The target is a BLUF domain-containing protein from Sphingobacteriaceae; BLUF domains are flavin-binding sensors of blue light. The site spans a strand surface (including Tyr9, Val41, Thr44, Val73 and Leu75), loop residues such as Arg42 and Ala71, and helical residues from Ala97 to Asn110.

Target sequence: MYFLIYTSYAKSTNEQMLSVLLVQAREKNKACGITGMLLYVRGTFIQLIEGEQAQVKSLYKVIQRDERHLAPVVLMEGEIAERFFSNWSMGYKSISAEQLASEESYKCLNSPSEENKHEIIQLFRILLNEHANYLPVENSFR

Starting binder sequence: SKKEAERKLKTYFSFLATLDEDKDKRKKIKKEILKLRKEVKEEGGDEELLKKVNQLIEMHDAIDEKIEEEKKEKEKQ

Modelled complex:
Amino acid sequence: MYFLIYTSYAKSTNEQMLSVLLVQAREKNKACGITGMLLYVRGTFIQLIEGEQAQVKSLYKVIQRDERHLAPVVLMEGEIAERFFSNWSMGYKSISAEQLASEESYKCLNSPSEENKHEIIQLFRILLNEHANYLPVENSFR
Amino acid sequence: SKKEAERKLKTYFSFLATLDEDKDKRKKIKKEILKLRKEVKEEGGDEELLKKVNQLIEMHDAIDEKIEEEKKEKEKQ
Repeated sequence: MYFLIYTSYAKSTNEQMLSVLLVQAREKNKACGITGMLLYVRGTFIQLIEGEQAQVKSLYKVIQRDERHLAPVVLMEGEIAERFFSNWSMGYKSISAEQLASEESYKCLNSPSEENKHEIIQLFRILLNEHANYLPVENSFR
Repeated sequence: SKKEAERKLKTYFSFLATLDEDKDKRKKIKKEILKLRKEVKEEGGDEELLKKVNQLIEMHDAIDEKIEEEKKEKEKQ
């Protein structure tokens, strides 16, 4: 199993554009056996995708050509023993810059390593699960 | 070197979402990015690196403007 975290800047963002992007990403990820999570912070996308290595790398090539954002840059990638987001074609969370900056684990992205990769992945899991009730179910796997 | 420039670019990209509300600190960061662009030009002007540095400058300026807009909205409240 393989994971990849990248960042990019959304050229234009509103609630409707994000909704369309999420629907398309979930459909494509489900078709490719990809799971993951998307963070949106102050116009910046920070996304984790996981799956088979060939599928993850192929999807990232598509992401690089997507005109809805600019400057996609891989922050971290590597092998993992199992999925961390198996129930999510694409989890989603919009948070404030202050909330993200308060997370000590986020600073690991400035110096990514094998030692801290799971800490960074766990941050995404924590952020996804902070709002339990009345949040939309972001995916269904079958 | 090329690897060193790529590492600096990743670092700058990774913290753009959490740029400081203090404009002087953001100006310092922008000066560092402009210095990196100059270094890339002096070391042979690698086209892919220059493209990424210019994209980084564009992103920094867009986020800088958004922070200032957010500050103005808070002052009205």

This 77-residue minibinder meets the site with helix 1, the following loop and helix 3. Each mutant carries substitutions in the binder and is compared with the parent, the best design so far. All structures and effects come from comparing computer predictions, and none is measured.

## Mutant 1: helix 3

Gln55Asn/Glu58Ile/Ile63Met ranks higher than the starting design. Asn55 still touches target Ala71, position 58 only grazes target Leu70, and Met63 keeps target Arg42 but leaves Tyr9. Elsewhere, binder Phe15 gains contact with target Tyr106, Lys107 and Leu109, while binder Phe13 loses target Ala71 and binder Ser14 loses its hydrogen bond to target Asn110. The new Phe15 packing may explain the gain, but no single substitution can be credited. This mutant becomes the parent.

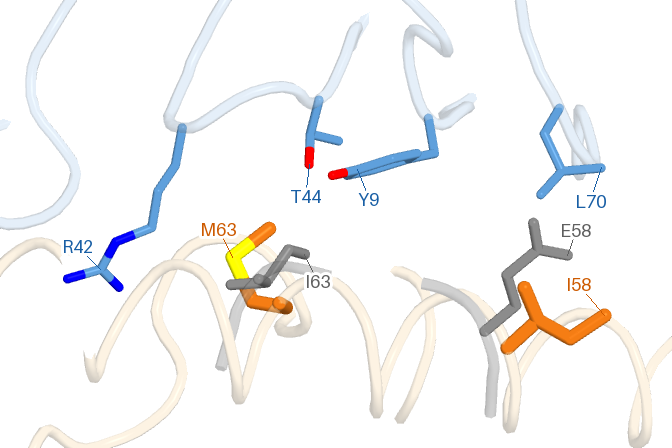
Ile63Met and Glu58Ile near target Tyr9, Arg42, Thr44 and Leu70, with old side chains gray, new ones orange and target residues blue. Here and below, any dashes link polar atoms that lie close in one sampled model; only those that persist from model to model count as bonds in the text.

## Mutant 2: positions 19, 55 and 62

Leu19Phe/Asn55His/Ala62Pro is strongly disfavored by the calculation, which finds no reliable binding arrangement. In the parent, these positions meet target Arg42, Ala71 and Tyr9, respectively. Proline lacks the amide hydrogen that a helix needs, so Pro62 may distort helix 3, although it is not tested alone.

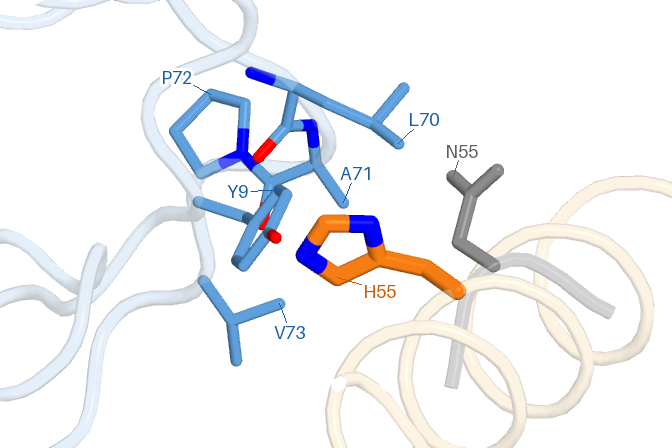
Asn55His, overlaid on the parent's pose, near target Tyr9, Leu70 and Ala71.

## Mutant 3: positions 11, 13 and 55

Thr11Ser/Phe13His/Asn55Lys ranks far lower, and its placement is uncertain. The parent's Thr11 hydrogen-bonds to the backbone of target Asn110, Phe13 lies against target Thr7 and Val73, and Asn55 meets target Ala71. Polar histidine and charged lysine may suit these largely nonpolar contacts poorly.

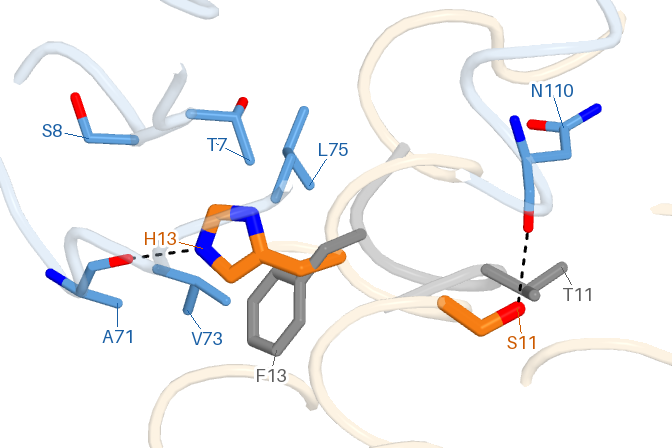
Phe13His and Thr11Ser near target Thr7, Val73, Leu75 and Asn110.

## Mutant 4: the loop and helix 3

Ala17Pro/Lys66Arg is predicted to be beneficial. Like alanine, Pro17 rests on target Val41 and Thr44 and keeps a backbone hydrogen bond to target Arg42; its ring may also stiffen the loop. Arg66 preserves lysine's contact with that arginine and adds a hydrogen bond to its backbone. Either change could account for the improvement, and both are carried forward.

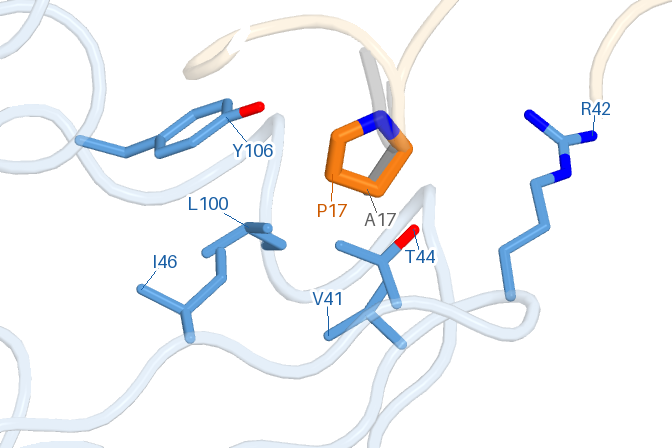
Ala17Pro near target Val41, Arg42 and Thr44.

## Mutant 5: position 13

Phe13Leu is expected to hurt. Leucine touches target Thr7 and Leu75 as well as phenylalanine's partner, Val73. However, binder Ser14, Phe15 and Pro17 lose contact with target Leu75, Leu109 and Thr44, respectively, despite small gains elsewhere. The aromatic ring may seat the whole segment better than a branched side chain does.

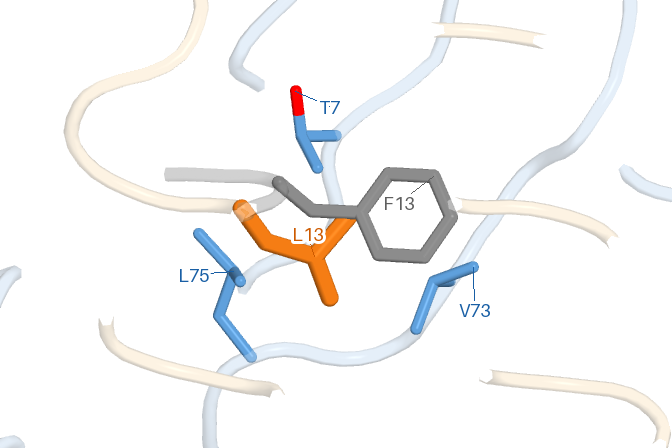
Phe13Leu beside target Thr7, Val73 and Leu75.

## Mutant 6: helix 1

Lys10Arg/Thr11Ser/Ser14Gly is predicted to be neutral. Arg10 makes fuller contact with target Leu75, and Ser11 hydrogen-bonds to target Asn110. Gly14 keeps the backbone hydrogen bond to target Tyr106 but gives up serine's packing against Leu75 and Leu109. Gains and losses may cancel, and the parent stays.

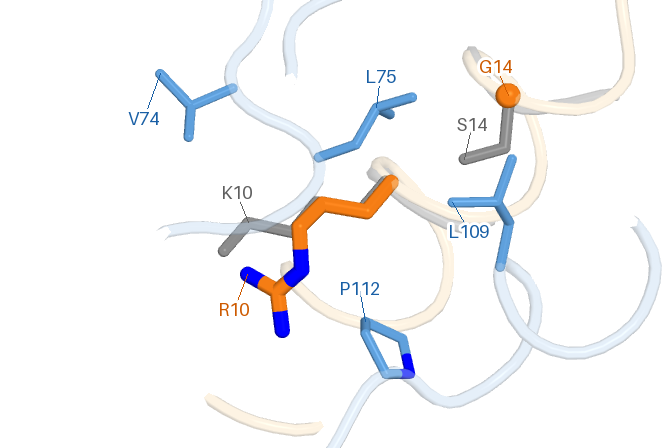
Ser14Gly and Lys10Arg near target Val74, Leu75 and Leu109.

## Mutant 7: position 14

Ser14Ala is more likely to bind, by the model. The contacts are unchanged: both residues sit against target Leu75 and Leu109 and form a backbone hydrogen bond to target Tyr106. The benefit probably comes from removing a hydroxyl between two leucines, together with alanine's greater helix propensity. Ala14 joins the parent.

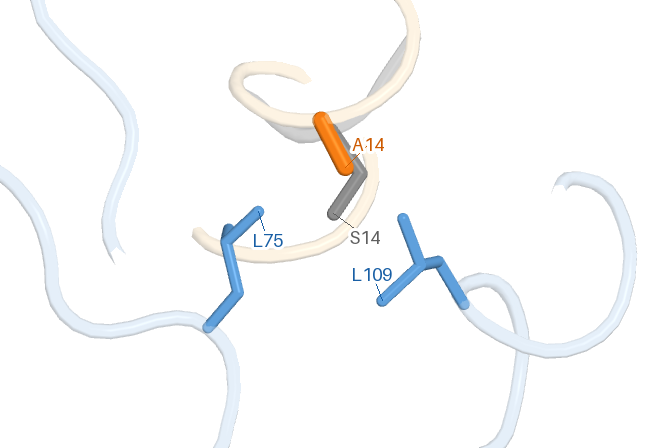
Ser14Ala with target Leu75 and Leu109.

## Mutant 8: positions 10 and 18

Lys10Arg/Thr18Phe is predicted to be strongly deleterious. Position 10 stays on target Leu75. Thr18 nestles among target Ala97, Leu100, Ala101 and Tyr106 and hydrogen-bonds to the tyrosine, whereas Phe18 loses that bond and both alanines, reaching toward Leu109 and Asn110 instead. Binder Ala14 also loses its bond to target Tyr106 and its contact with Leu109. The ring appears too large for threonine's niche.

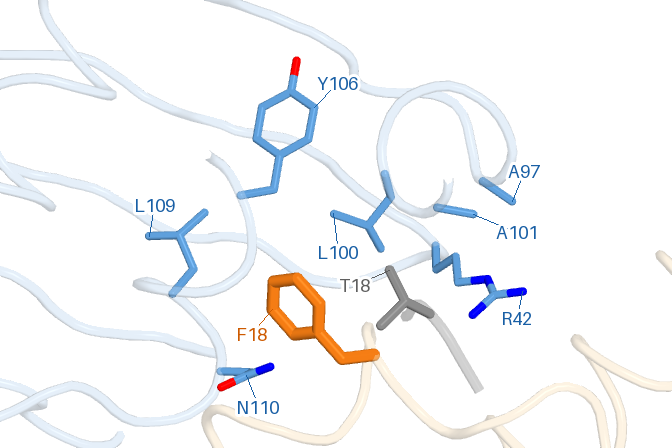
Thr18Phe among target Ala97, Leu100, Ala101, Tyr106, Leu109 and Asn110.

## Mutant 9: positions 17, 66 and 70

Pro17Gly/Arg66Lys/Glu70Leu ranks much lower, and the model cannot dock it with confidence. All three parent residues engage target Arg42: Pro17 and Arg66 by hydrogen bonds, and Glu70 by a salt bridge. Loosening the loop while weakening these polar interactions is a plausible cause.

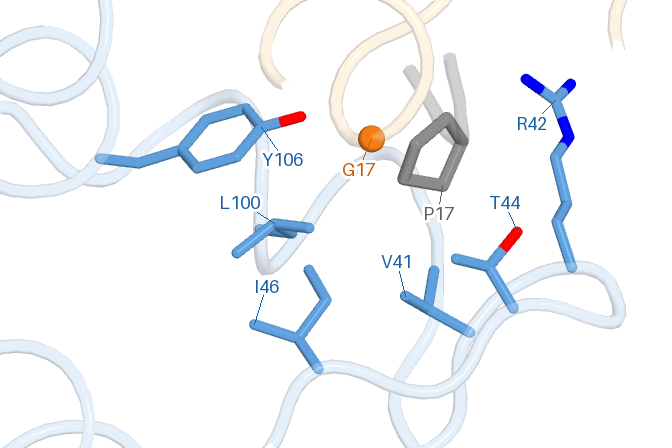
Pro17Gly, overlaid on the parent's pose, near target Val41, Arg42 and Thr44.

## Mutant 10: position 17

Pro17Met alone is heavily disfavored by the calculation, leaving no dependable model of the complex. Alanine and proline both fit against target Val41 and Thr44, so this spot probably needs a compact residue. Methionine may be too long, and it also lacks proline's backbone restraint.

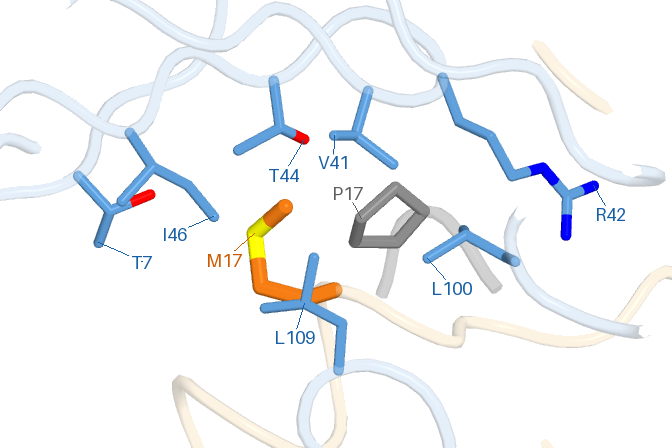
Pro17Met near target Val41, Thr44, Ile46 and Leu100.

## Mutant 11: positions 10, 19 and 70

Lys10Ile/Leu19Ile/Glu70Leu is less likely to bind, by the model. Ile10 retains target Leu75, and Ile19 retains the backbone hydrogen bond to target Arg42. Leu70, however, cannot replace glutamate's salt bridge to that arginine and makes no lasting contact. Binder Glu21 also approaches the like-charged target Glu98. The lost charge pair is the simplest explanation, though it is not isolated.

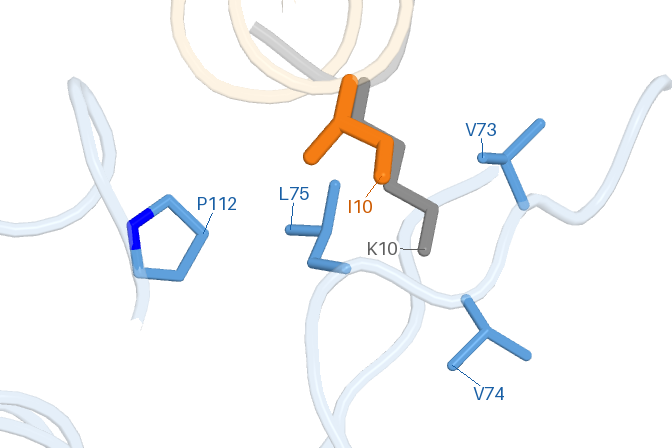
Lys10Ile near target Val73, Val74, Leu75 and Pro112.

## Mutant 12: positions 19, 62 and 66

Leu19Phe/Ala62Met/Arg66Met ranks lower. Phe19 keeps the backbone bond to target Arg42, and Met62 remains on target Tyr9. Met66 still lies along target Arg42 but cannot donate arginine's side-chain hydrogen bond, which may explain the decline. Because this complex holds together, Phe19 by itself is an unlikely cause of the result for mutant 2.

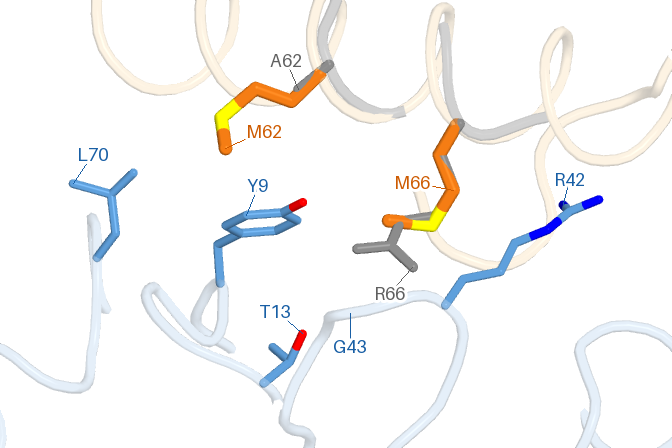
Arg66Met and Ala62Met near target Tyr9, Arg42 and Gly43.

## Mutant 13: positions 7 and 13

Arg7Ala/Phe13Glu is expected to hurt severely, and no trustworthy pose emerges. The parent's Arg7 only brushes target Asn110, whereas Phe13 covers target Val73. Placing a carboxylate against this nonpolar surface is the likelier problem, since it would shed water without gaining a charged partner.

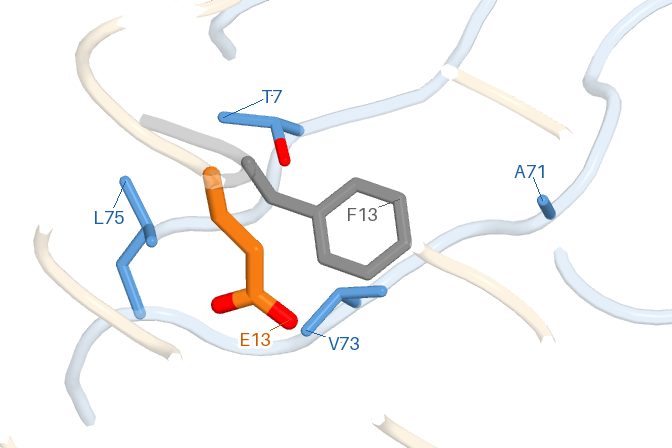
Phe13Glu near target Thr7, Ala71, Val73 and Leu75.

## Mutant 14: position 10

Lys10Arg alone ranks about level with the parent and is not retained. Both long side chains lie against target Leu75, and the loss of binder Thr11's contact with target Asn110 has little apparent cost. This result points to Thr18Phe as the damaging substitution in mutant 8.

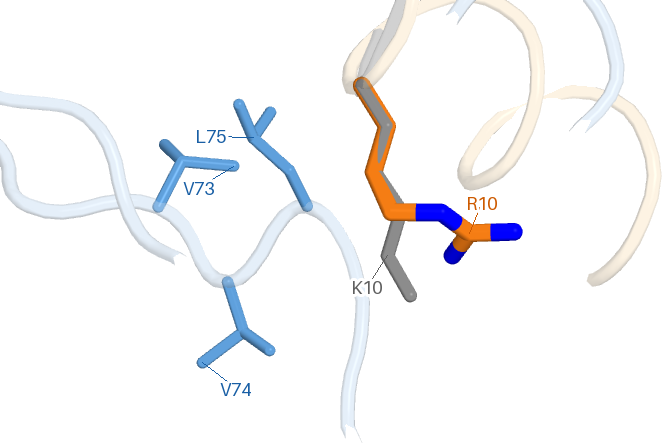
Lys10Arg beside target Val73, Val74 and Leu75.

## Mutant 15: positions 10, 11 and 15

Lys10Met/Thr11His/Phe15Val is far less likely to bind, by the model. Met10 keeps target Leu75 and adds Pro112, while His11 only skims target Asn110. Phe15 spans target Tyr106, Lys107, Leu109 and Asn110, but Val15 scarcely reaches this patch, and binder Ala14 loses target Leu75. The missing aromatic surface probably matters most, although valine is also a poor helix former.

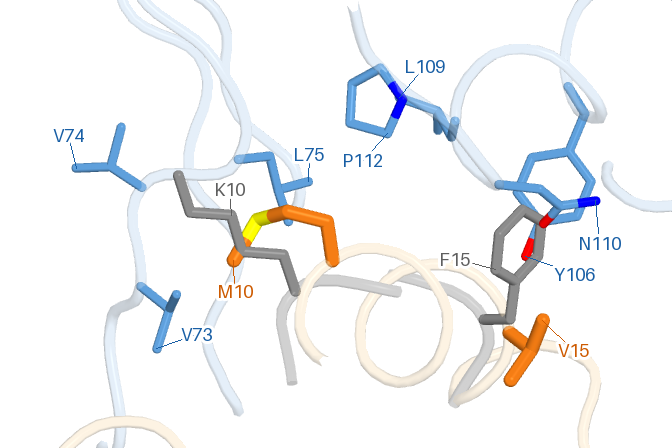
Lys10Met and Phe15Val near target Leu75, Tyr106, Leu109, Asn110 and Pro112.

## Mutant 16: positions 10 and 24

Lys10Arg/Asp24Gly is expected to make little difference. Arg10 again rests on target Leu75, and position 24, in helix 2, has no persistent target contact with either side chain. Binder Glu21 moves near target Glu98 without an evident penalty. The parent is unchanged.

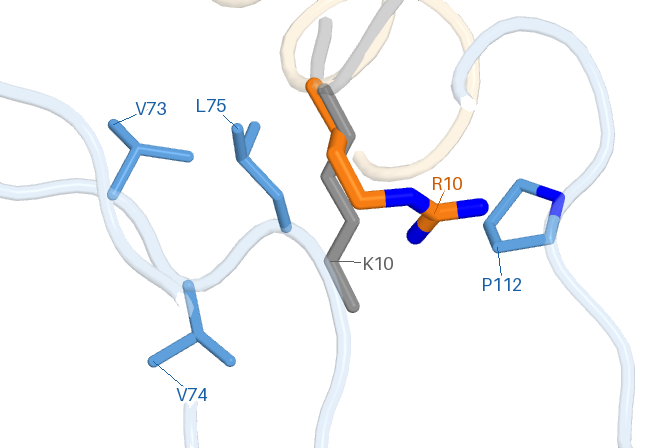
Lys10Arg near target Val73, Val74, Leu75 and Pro112.

## Mutant 17: positions 13, 14 and 67

Phe13Val/Ala14Val/Ile67Gly ranks far lower. The binder shifts: Val13 touches target Leu75 as well as Val73, while Val14 leaves Leu75 for target Tyr106, Leu109 and Asn110. Binder Phe15 loses target Tyr106, Lys107 and Leu109, and Gly67 gives up isoleucine's contact with target Arg42. The larger residue at 14 may pry helix 1 out of position, but the three effects cannot be separated.

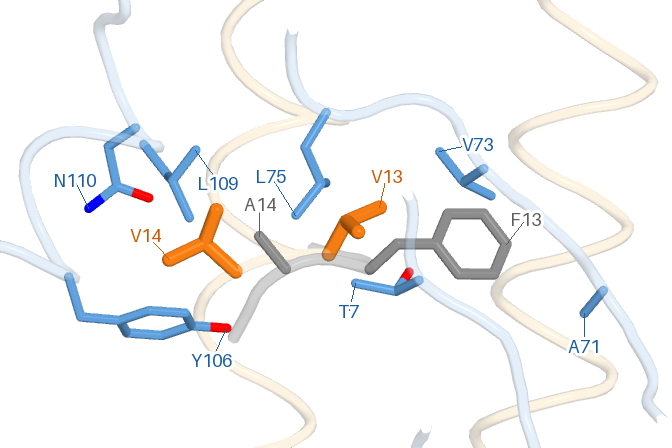
Ala14Val and Phe13Val near target Val73, Leu75, Tyr106, Leu109 and Asn110.

## What the predictions favor

The best design is mutant 7, which carries Ser14Ala/Ala17Pro/Gln55Asn/Glu58Ile/Ile63Met/Lys66Arg. It ranks far higher than the starting design, and its interface is predicted with confidence.

Final binder sequence: SKKEAERKLKTYFAFLPTLDEDKDKRKKIKKEILKLRKEVKEEGGDEELLKKVNNLIIMHDAMDERIEEEKKEKEKQ

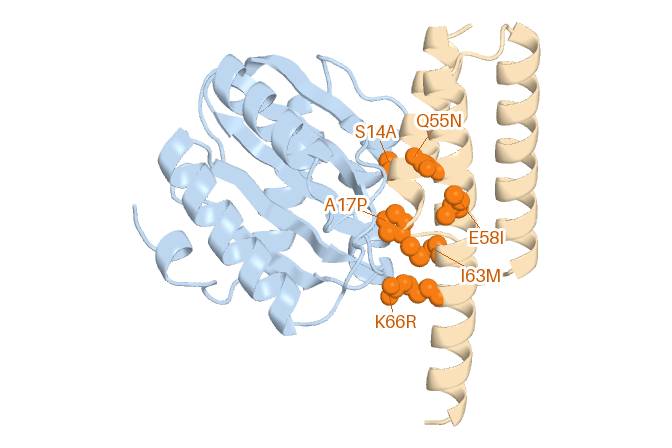
The final complex, with the target pale blue, the binder pale orange and the side chains that differ from the start as orange spheres.

In helix 1, the predictions favor a small nonpolar residue flanked by two aromatic rings: Phe13 on target Val73, Ala14 between target Leu75 and Leu109, and Phe15 across target Tyr106 to Asn110. In the loop, they favor compact residues, with Pro17 on target Val41 and Thr44, and Thr18 hydrogen-bonded to target Tyr106.

Helix 3 covers target Tyr9 with Met59 and Ala62. It surrounds target Arg42 with nonpolar Met63 and Ile67, a hydrogen-bond donor at 66 and an acid at 70, although the evidence here comes from combined substitutions. Binder position 10 accepts lysine or arginine, and position 24 appears tolerant.

The clearest changes to avoid are bulky residues at binder positions 17 and 18 and replacement of Phe13. With less certainty, the predictions also disfavor enlarging Ala14, shrinking Phe15, placing proline within helix 3 and removing the polar partners of target Arg42.